The starting design was a 71-residue minibinder set against the allosteric domain protein of a bacterial aspartate carbamoyltransferase regulatory chain. All structures and binding effects described here were computed, not measured, and may be mistaken.

Target sequence: MIEITSLKNGIVIDHIKPGLGIKIFNLLNLDQLDDEVALILNANSSSQGKKDIVKIANNLDINLDAVSIIDPSATVNFIEEEKVVEKKQLELPEVSKGILKCQNPTCVSTTERNIESKFILIDKKEKMYKCAYCDHIYDVEE

Starting design: RLRLKASRPPKKGDRIVLINKEDDVRIYIMQKKDKVYDVDPAFVDLEPGKYTAEIEYADGKVETFELEIKN

The binder's second strand ran alongside a target strand, with backbone hydrogen bonds from binder Arg26, Tyr28 and Met30 to target Leu41, Leu39 and Val37, respectively. Binder Ile27 rested against target Ile40. From the binder's loops, Phe43 reached in among target Leu7, Ala38 and their neighbors, while Lys12 and Lys32 met the largely acidic stretch from target Gln32 to Glu36. Binder Arg1 and Asp45 formed salt bridges with target Glu36 and Lys55, respectively.

## Mutant 1: K12T and K32D

With K12T and K32D, the modelled complex seemed more loosely bound than the starting design. Binder Lys12 had formed a salt bridge with target Asp34 and a hydrogen bond to the backbone of Gln32. Binder Lys32 had lain along target Asp34, Asp35 and Glu36, hydrogen bonding to the Asp35 backbone. The mutant could not be placed reliably, so its contacts were unknown. Removing two positive charges and adding a negative one beside an acidic loop was plausibly unfavorable, but the two effects could not be separated.

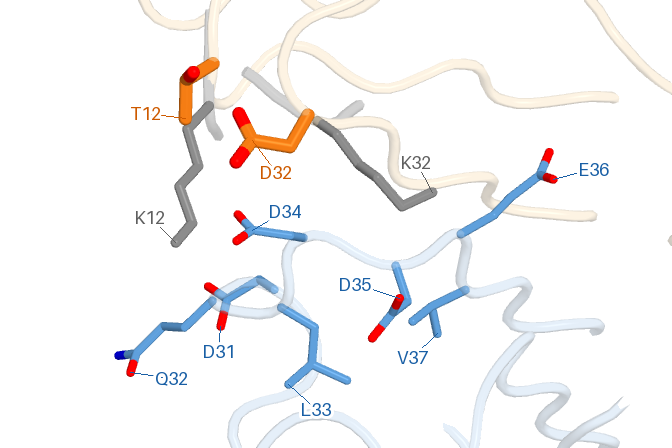
K12T and K32D near target residues Asp31 through Val37, with old side chains in gray, new ones in orange and target residues in blue. In every panel, a dashed line is a polar contact in that particular model; the description keeps to bonds found in a majority of the models.

## Mutant 2: A6G

The A6G mutant was predicted to bind on par with the starting design. Neither alanine nor glycine at this binder loop position kept up any contact with the target, and the alanine was retained.

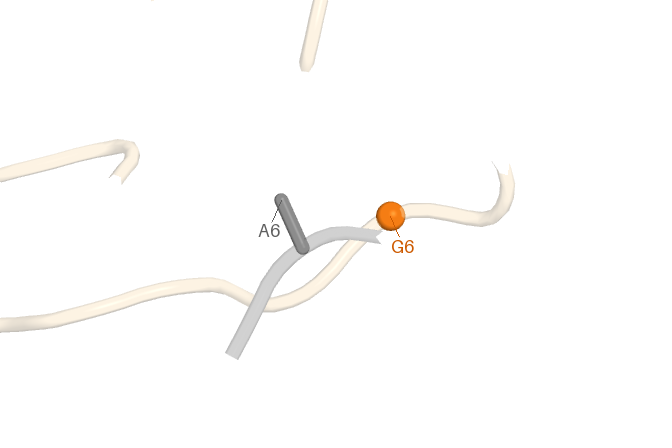
The A6G replacement, with no target residue near enough to appear.

## Mutant 3: F43E and V44M

Against the starting design, the F43E and V44M mutant lost on predicted affinity. Binder Phe43 had nestled among target Leu7, Glu36, Val37, Ala38, Lys55 and Ala57, with a backbone hydrogen bond to Lys55, whereas binder Val44 had only grazed Ala38 and Lys55. No trustworthy binding arrangement emerged for the mutant. A carboxylate would be a poor substitute for an aromatic ring in these partly nonpolar surroundings, although Met44 may also have contributed.

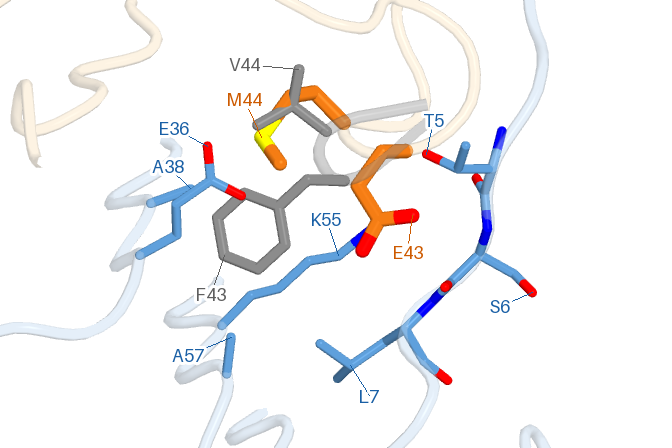
F43E and V44M beside target Thr5, Ser6, Leu7, Glu36, Ala38, Lys55 and Ala57.

## Mutant 4: R1K

Engineered into the starting design, R1K preserved predicted binding. Arg1, at the binder's amino terminus, had formed a salt bridge with target Glu36, while the lysine found no lasting partner. The bridge therefore appeared dispensable, as ion pairs on flexible termini often are. Arg1 was kept.

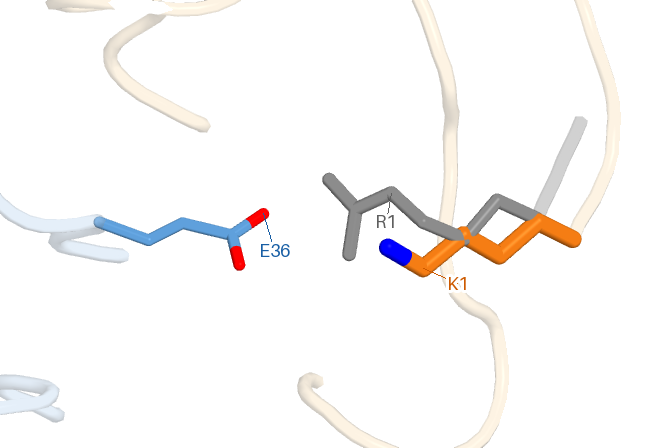
R1K beside target Glu36.

## Mutant 5: V62I

With V62I, the modelled complex seemed just as tightly bound. This position in the binder's fourth strand did not engage the target with either side chain, and the replacement was not adopted.

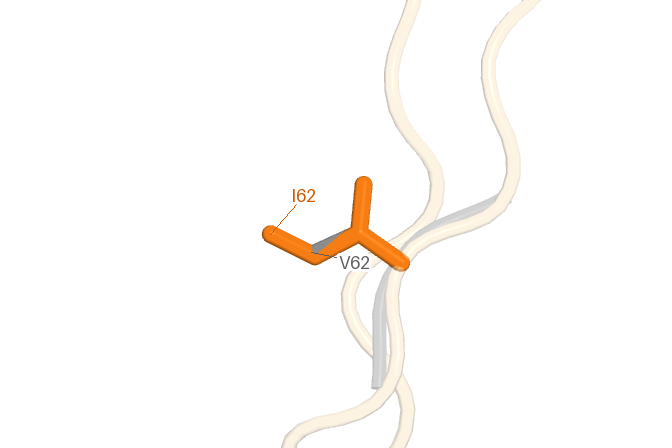
The V62I replacement, with no target residue within drawing range.

## Mutant 6: M30P

The M30P mutant was predicted to bind more strongly than the starting design. Met30, in the binder's second strand, had rested against target Phe25 and Val37 and shared a backbone hydrogen bond with Val37. Proline, which has no amide hydrogen, gave up that bond but kept both nonpolar contacts and also reached target Asp31. Elsewhere, binder Lys32 gained a hydrogen bond to the backbone of target Leu30, and binder Lys12 lost its salt bridge with target Asp34.

Proline often disrupts strands, but here its compact ring may have fitted the target surface while holding the backbone in a suitable shape. This mutant became the best design so far.

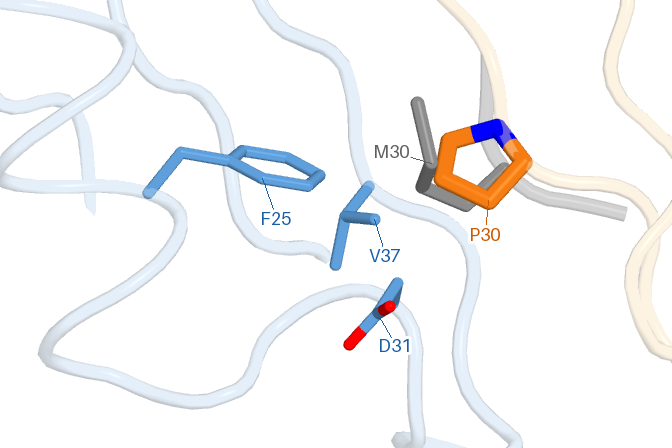
M30P beside target Phe25, Asp31 and Val37.

## Mutant 7: I29V

Against the best design so far, the I29V mutant won on predicted affinity. Isoleucine and valine at this position in the binder's second strand both merely brushed target Glu36, Val37 and Ala38. Binder Lys32 meanwhile lost its contact with target Leu33 and its hydrogen bond to target Leu30, so the contacts did not account for the gain. Valine keeps the branched shape that suits a strand, and its smaller size may have eased the fit. I29V was carried forward with M30P.

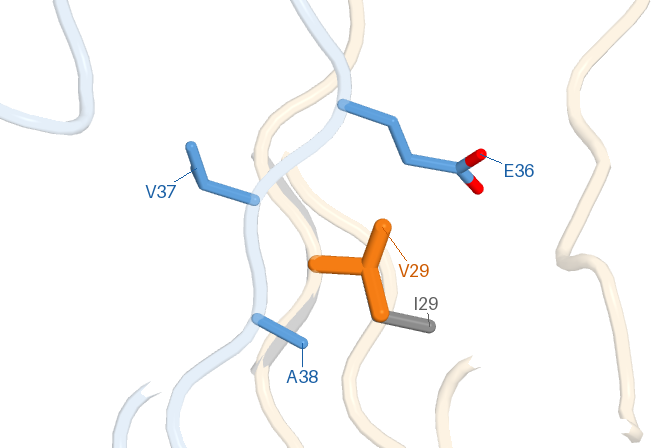
I29V beside target Glu36, Val37 and Ala38.

## Mutant 8: K50N

Introduced into the best design so far, K50N left predicted binding about the same. Neither residue at this site in the binder's third strand held a contact with the target, so the positive charge seemed to matter little there. Lys50 stayed.

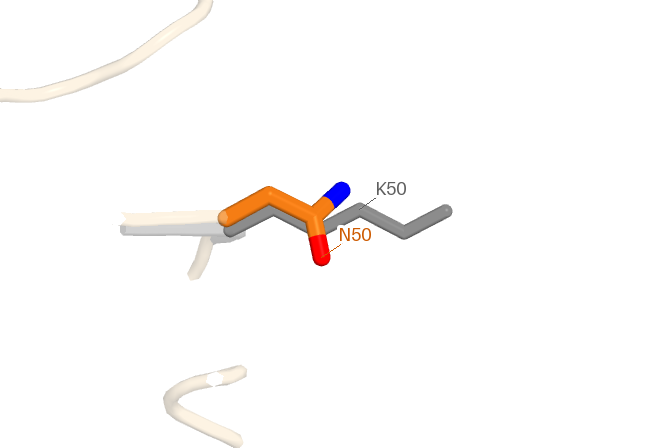
The K50N replacement, with no target residue close enough to be shown.

## Mutant 9: A6G and D38E

With A6G and D38E, the modelled complex seemed more tightly bound than the best design so far. Both positions lay in binder loops, and neither made a persistent target contact before or after, leaving the gain unexplained. A6G alone had been neutral, but in a different background, and D38E was never tested alone, so neither could be given the credit. Both joined I29V and M30P in the best design so far.

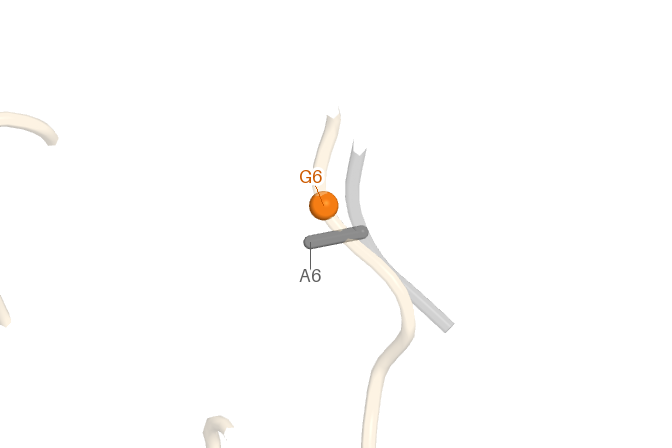
The A6G replacement, with no target residue in view.

## Mutant 10: K5D and V62I

The K5D and V62I mutant was expected to bind about as well as the best design so far. Binder positions 5, in a loop, and 62, in the fourth strand, had no regular target partners in either form. Even a charge reversal was thus tolerated here, and neither replacement was kept.

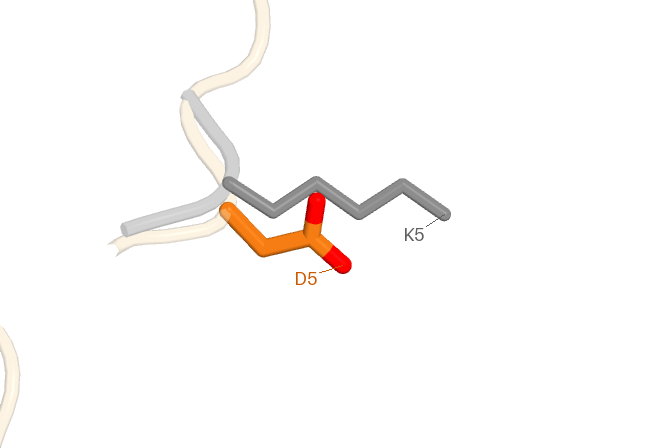
The K5D replacement, with no target residue nearby to draw.

## Mutant 11: K32M

Against the best design so far, the K32M mutant lost heavily on predicted affinity. Binder Lys32 had lain against target Asp34 and Asp35 and hydrogen bonded to the Asp35 backbone. Methionine only skimmed target Leu33 and Asp34, and binder Pro30 lost touch with target Asp31. Methionine approaches lysine in length but lacks its charged amino group, which suggested that this acidic loop called for positive charge and hydrogen bonding as well as reach. Lys32 was retained.

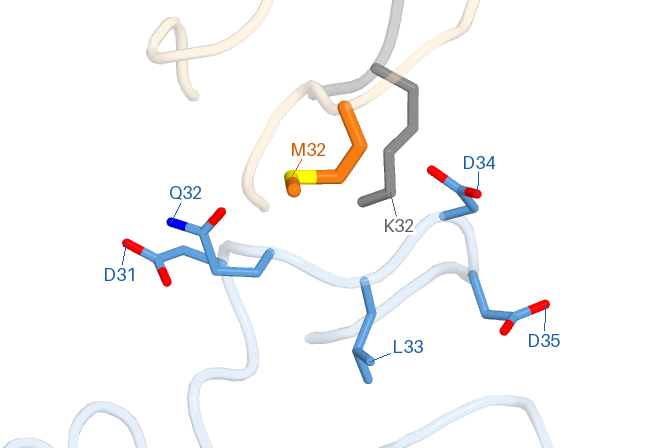
K32M beside target Asp31, Gln32, Leu33, Asp34 and Asp35.

## Mutant 12: K32P

Placed in the best design so far, K32P loosened predicted binding, though less severely than K32M. Proline stayed against target Asp34 but lost both the contact and the hydrogen bond with Asp35. Binder Lys12 also lost its hydrogen bond to the backbone of target Gln32. Like aspartate and methionine before it, proline offered no positive charge, a plausible common cause of the three losses. The lysine again stayed.

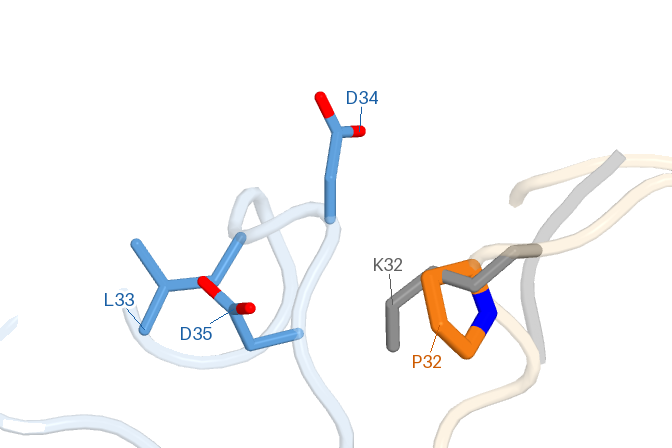
K32P beside target Leu33, Asp34 and Asp35.

## Mutant 13: E54I

With E54I, the modelled complex seemed as tightly bound as before. Isoleucine generally suits strands, but at this site in the binder's third strand it engaged the target no more than glutamate had. It was not carried forward.

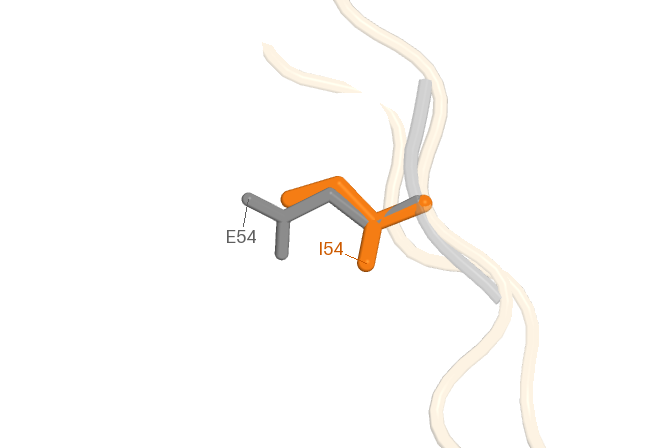
The E54I replacement, with no target residue near enough to include.

## Mutant 14: Y37F

The Y37F mutant was predicted to match the best design so far in binding. Neither ring at this binder loop position settled against the target, so the hydroxyl had no evident role at the interface. Tyr37 remained.

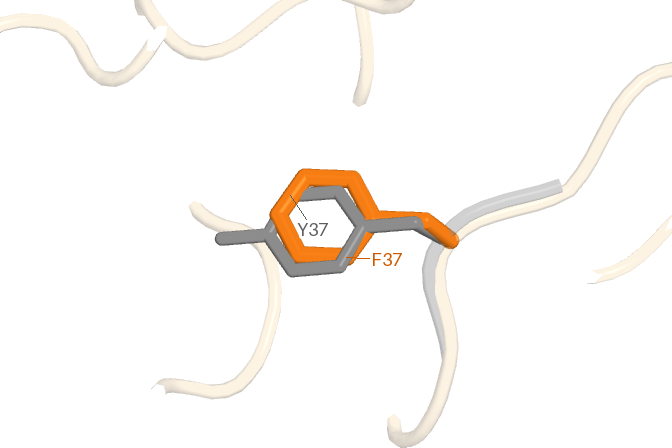
The Y37F replacement, with no target residue in range.

## Mutant 15: D34K and Y37F

Against the best design so far, the D34K and Y37F mutant tied on predicted affinity. Neither binder loop position held a target contact before or after. Although the new lysine was only two residues from binder Lys32, it found no acidic partner, suggesting that positive charge helped only where it could reach the target. Both replacements were set aside.

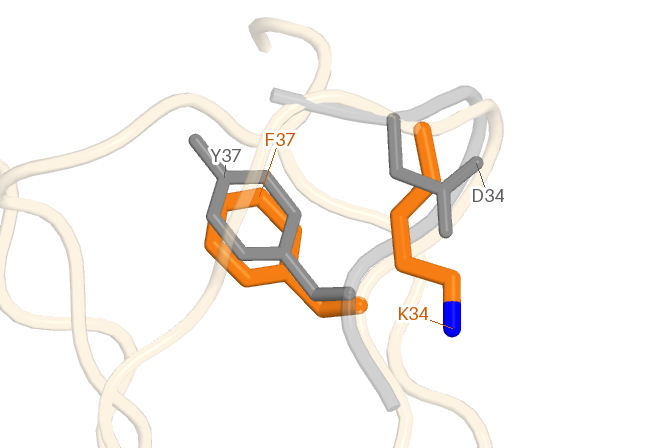
D34K and Y37F, with no target residue close enough to appear.

## Mutant 16: F43N

Engineered into the best design so far, F43N greatly loosened predicted binding. Asparagine touched and hydrogen bonded to target Glu36, but the ring's contacts with target Leu7, Val37, Ala38, Lys55 and Ala57 were gone, as was the backbone hydrogen bond to Lys55. A small polar group apparently could not stand in for a broad nonpolar surface, a reading that also fitted the earlier mutant containing F43E. Binder Phe43 was kept.

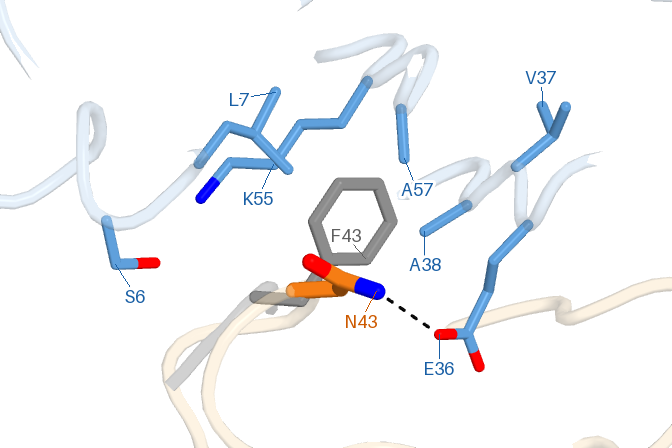
F43N amid target Ser6, Leu7, Glu36, Val37, Ala38, Lys55 and Ala57.

## Mutant 17: R3L

With R3L, the modelled complex seemed about as tightly bound as the best design so far. Neither arginine nor leucine in this binder loop made a sustained contact with the target, and Arg3 was retained.

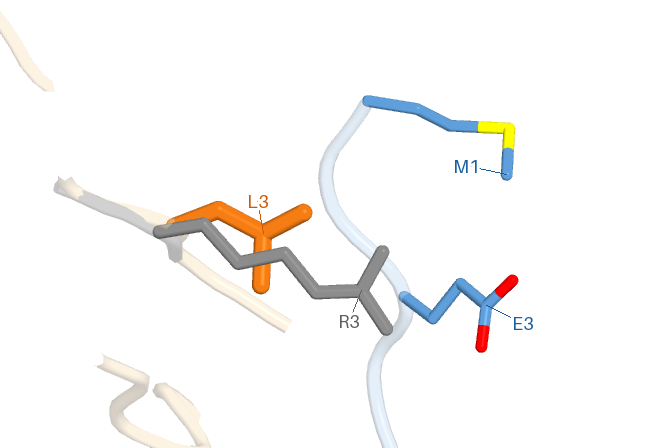
R3L with target Met1 and Glu3.

## The resulting design and the target's preferences

The best design overall was mutant 9, carrying A6G, I29V, M30P and D38E. Its interface was modelled with confidence, and it was predicted to bind far more strongly than the starting design.

Final design: RLRLKGSRPPKKGDRIVLINKEDDVRIYVPQKKDKVYEVDPAFVDLEPGKYTAEIEYADGKVETFELEIKN

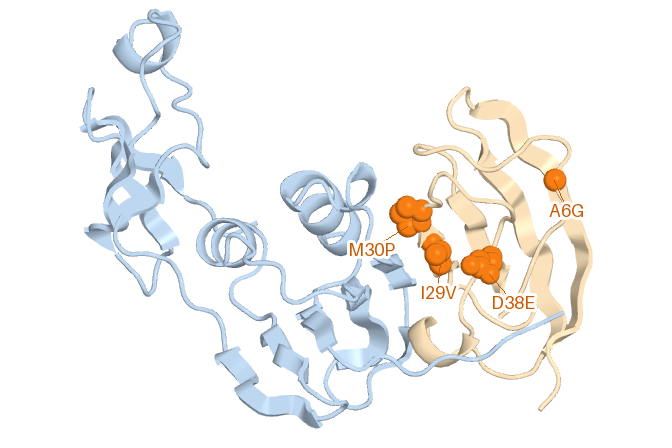
The whole final complex, with the target in pale blue, the binder in pale orange and side chains that differ from the start as orange spheres.

The predictions favored a binder that paired with the target's strand, through binder Arg26 and Tyr28 to target Leu41 and Leu39, with binder Ile27 against target Ile40. These positions were never varied, so their ideal side chains remained unknown. Farther along the binder strand, compact nonpolar residues were preferred: valine at 29, and proline at 30 against target Phe25, Asp31 and Val37.

Binder Lys12 regained its salt bridge with target Asp34 in the final model, and binder Asp45 still paired with target Lys55, though neither was tested alone. Binder Asp40 sat near the like charge of target Glu36, a possible liability that went untested. Replacements that made no target contact were mostly neutral, the A6G and D38E pair being the exception.

Above all, the predictions favored a large aromatic side chain at binder position 43, among target Leu7, Val37, Ala38 and Ala57, and a long, positively charged hydrogen bond donor at position 32, against target Asp34 and Asp35. They argued against small polar or acidic residues at 43, and against nonpolar or acidic residues at 32.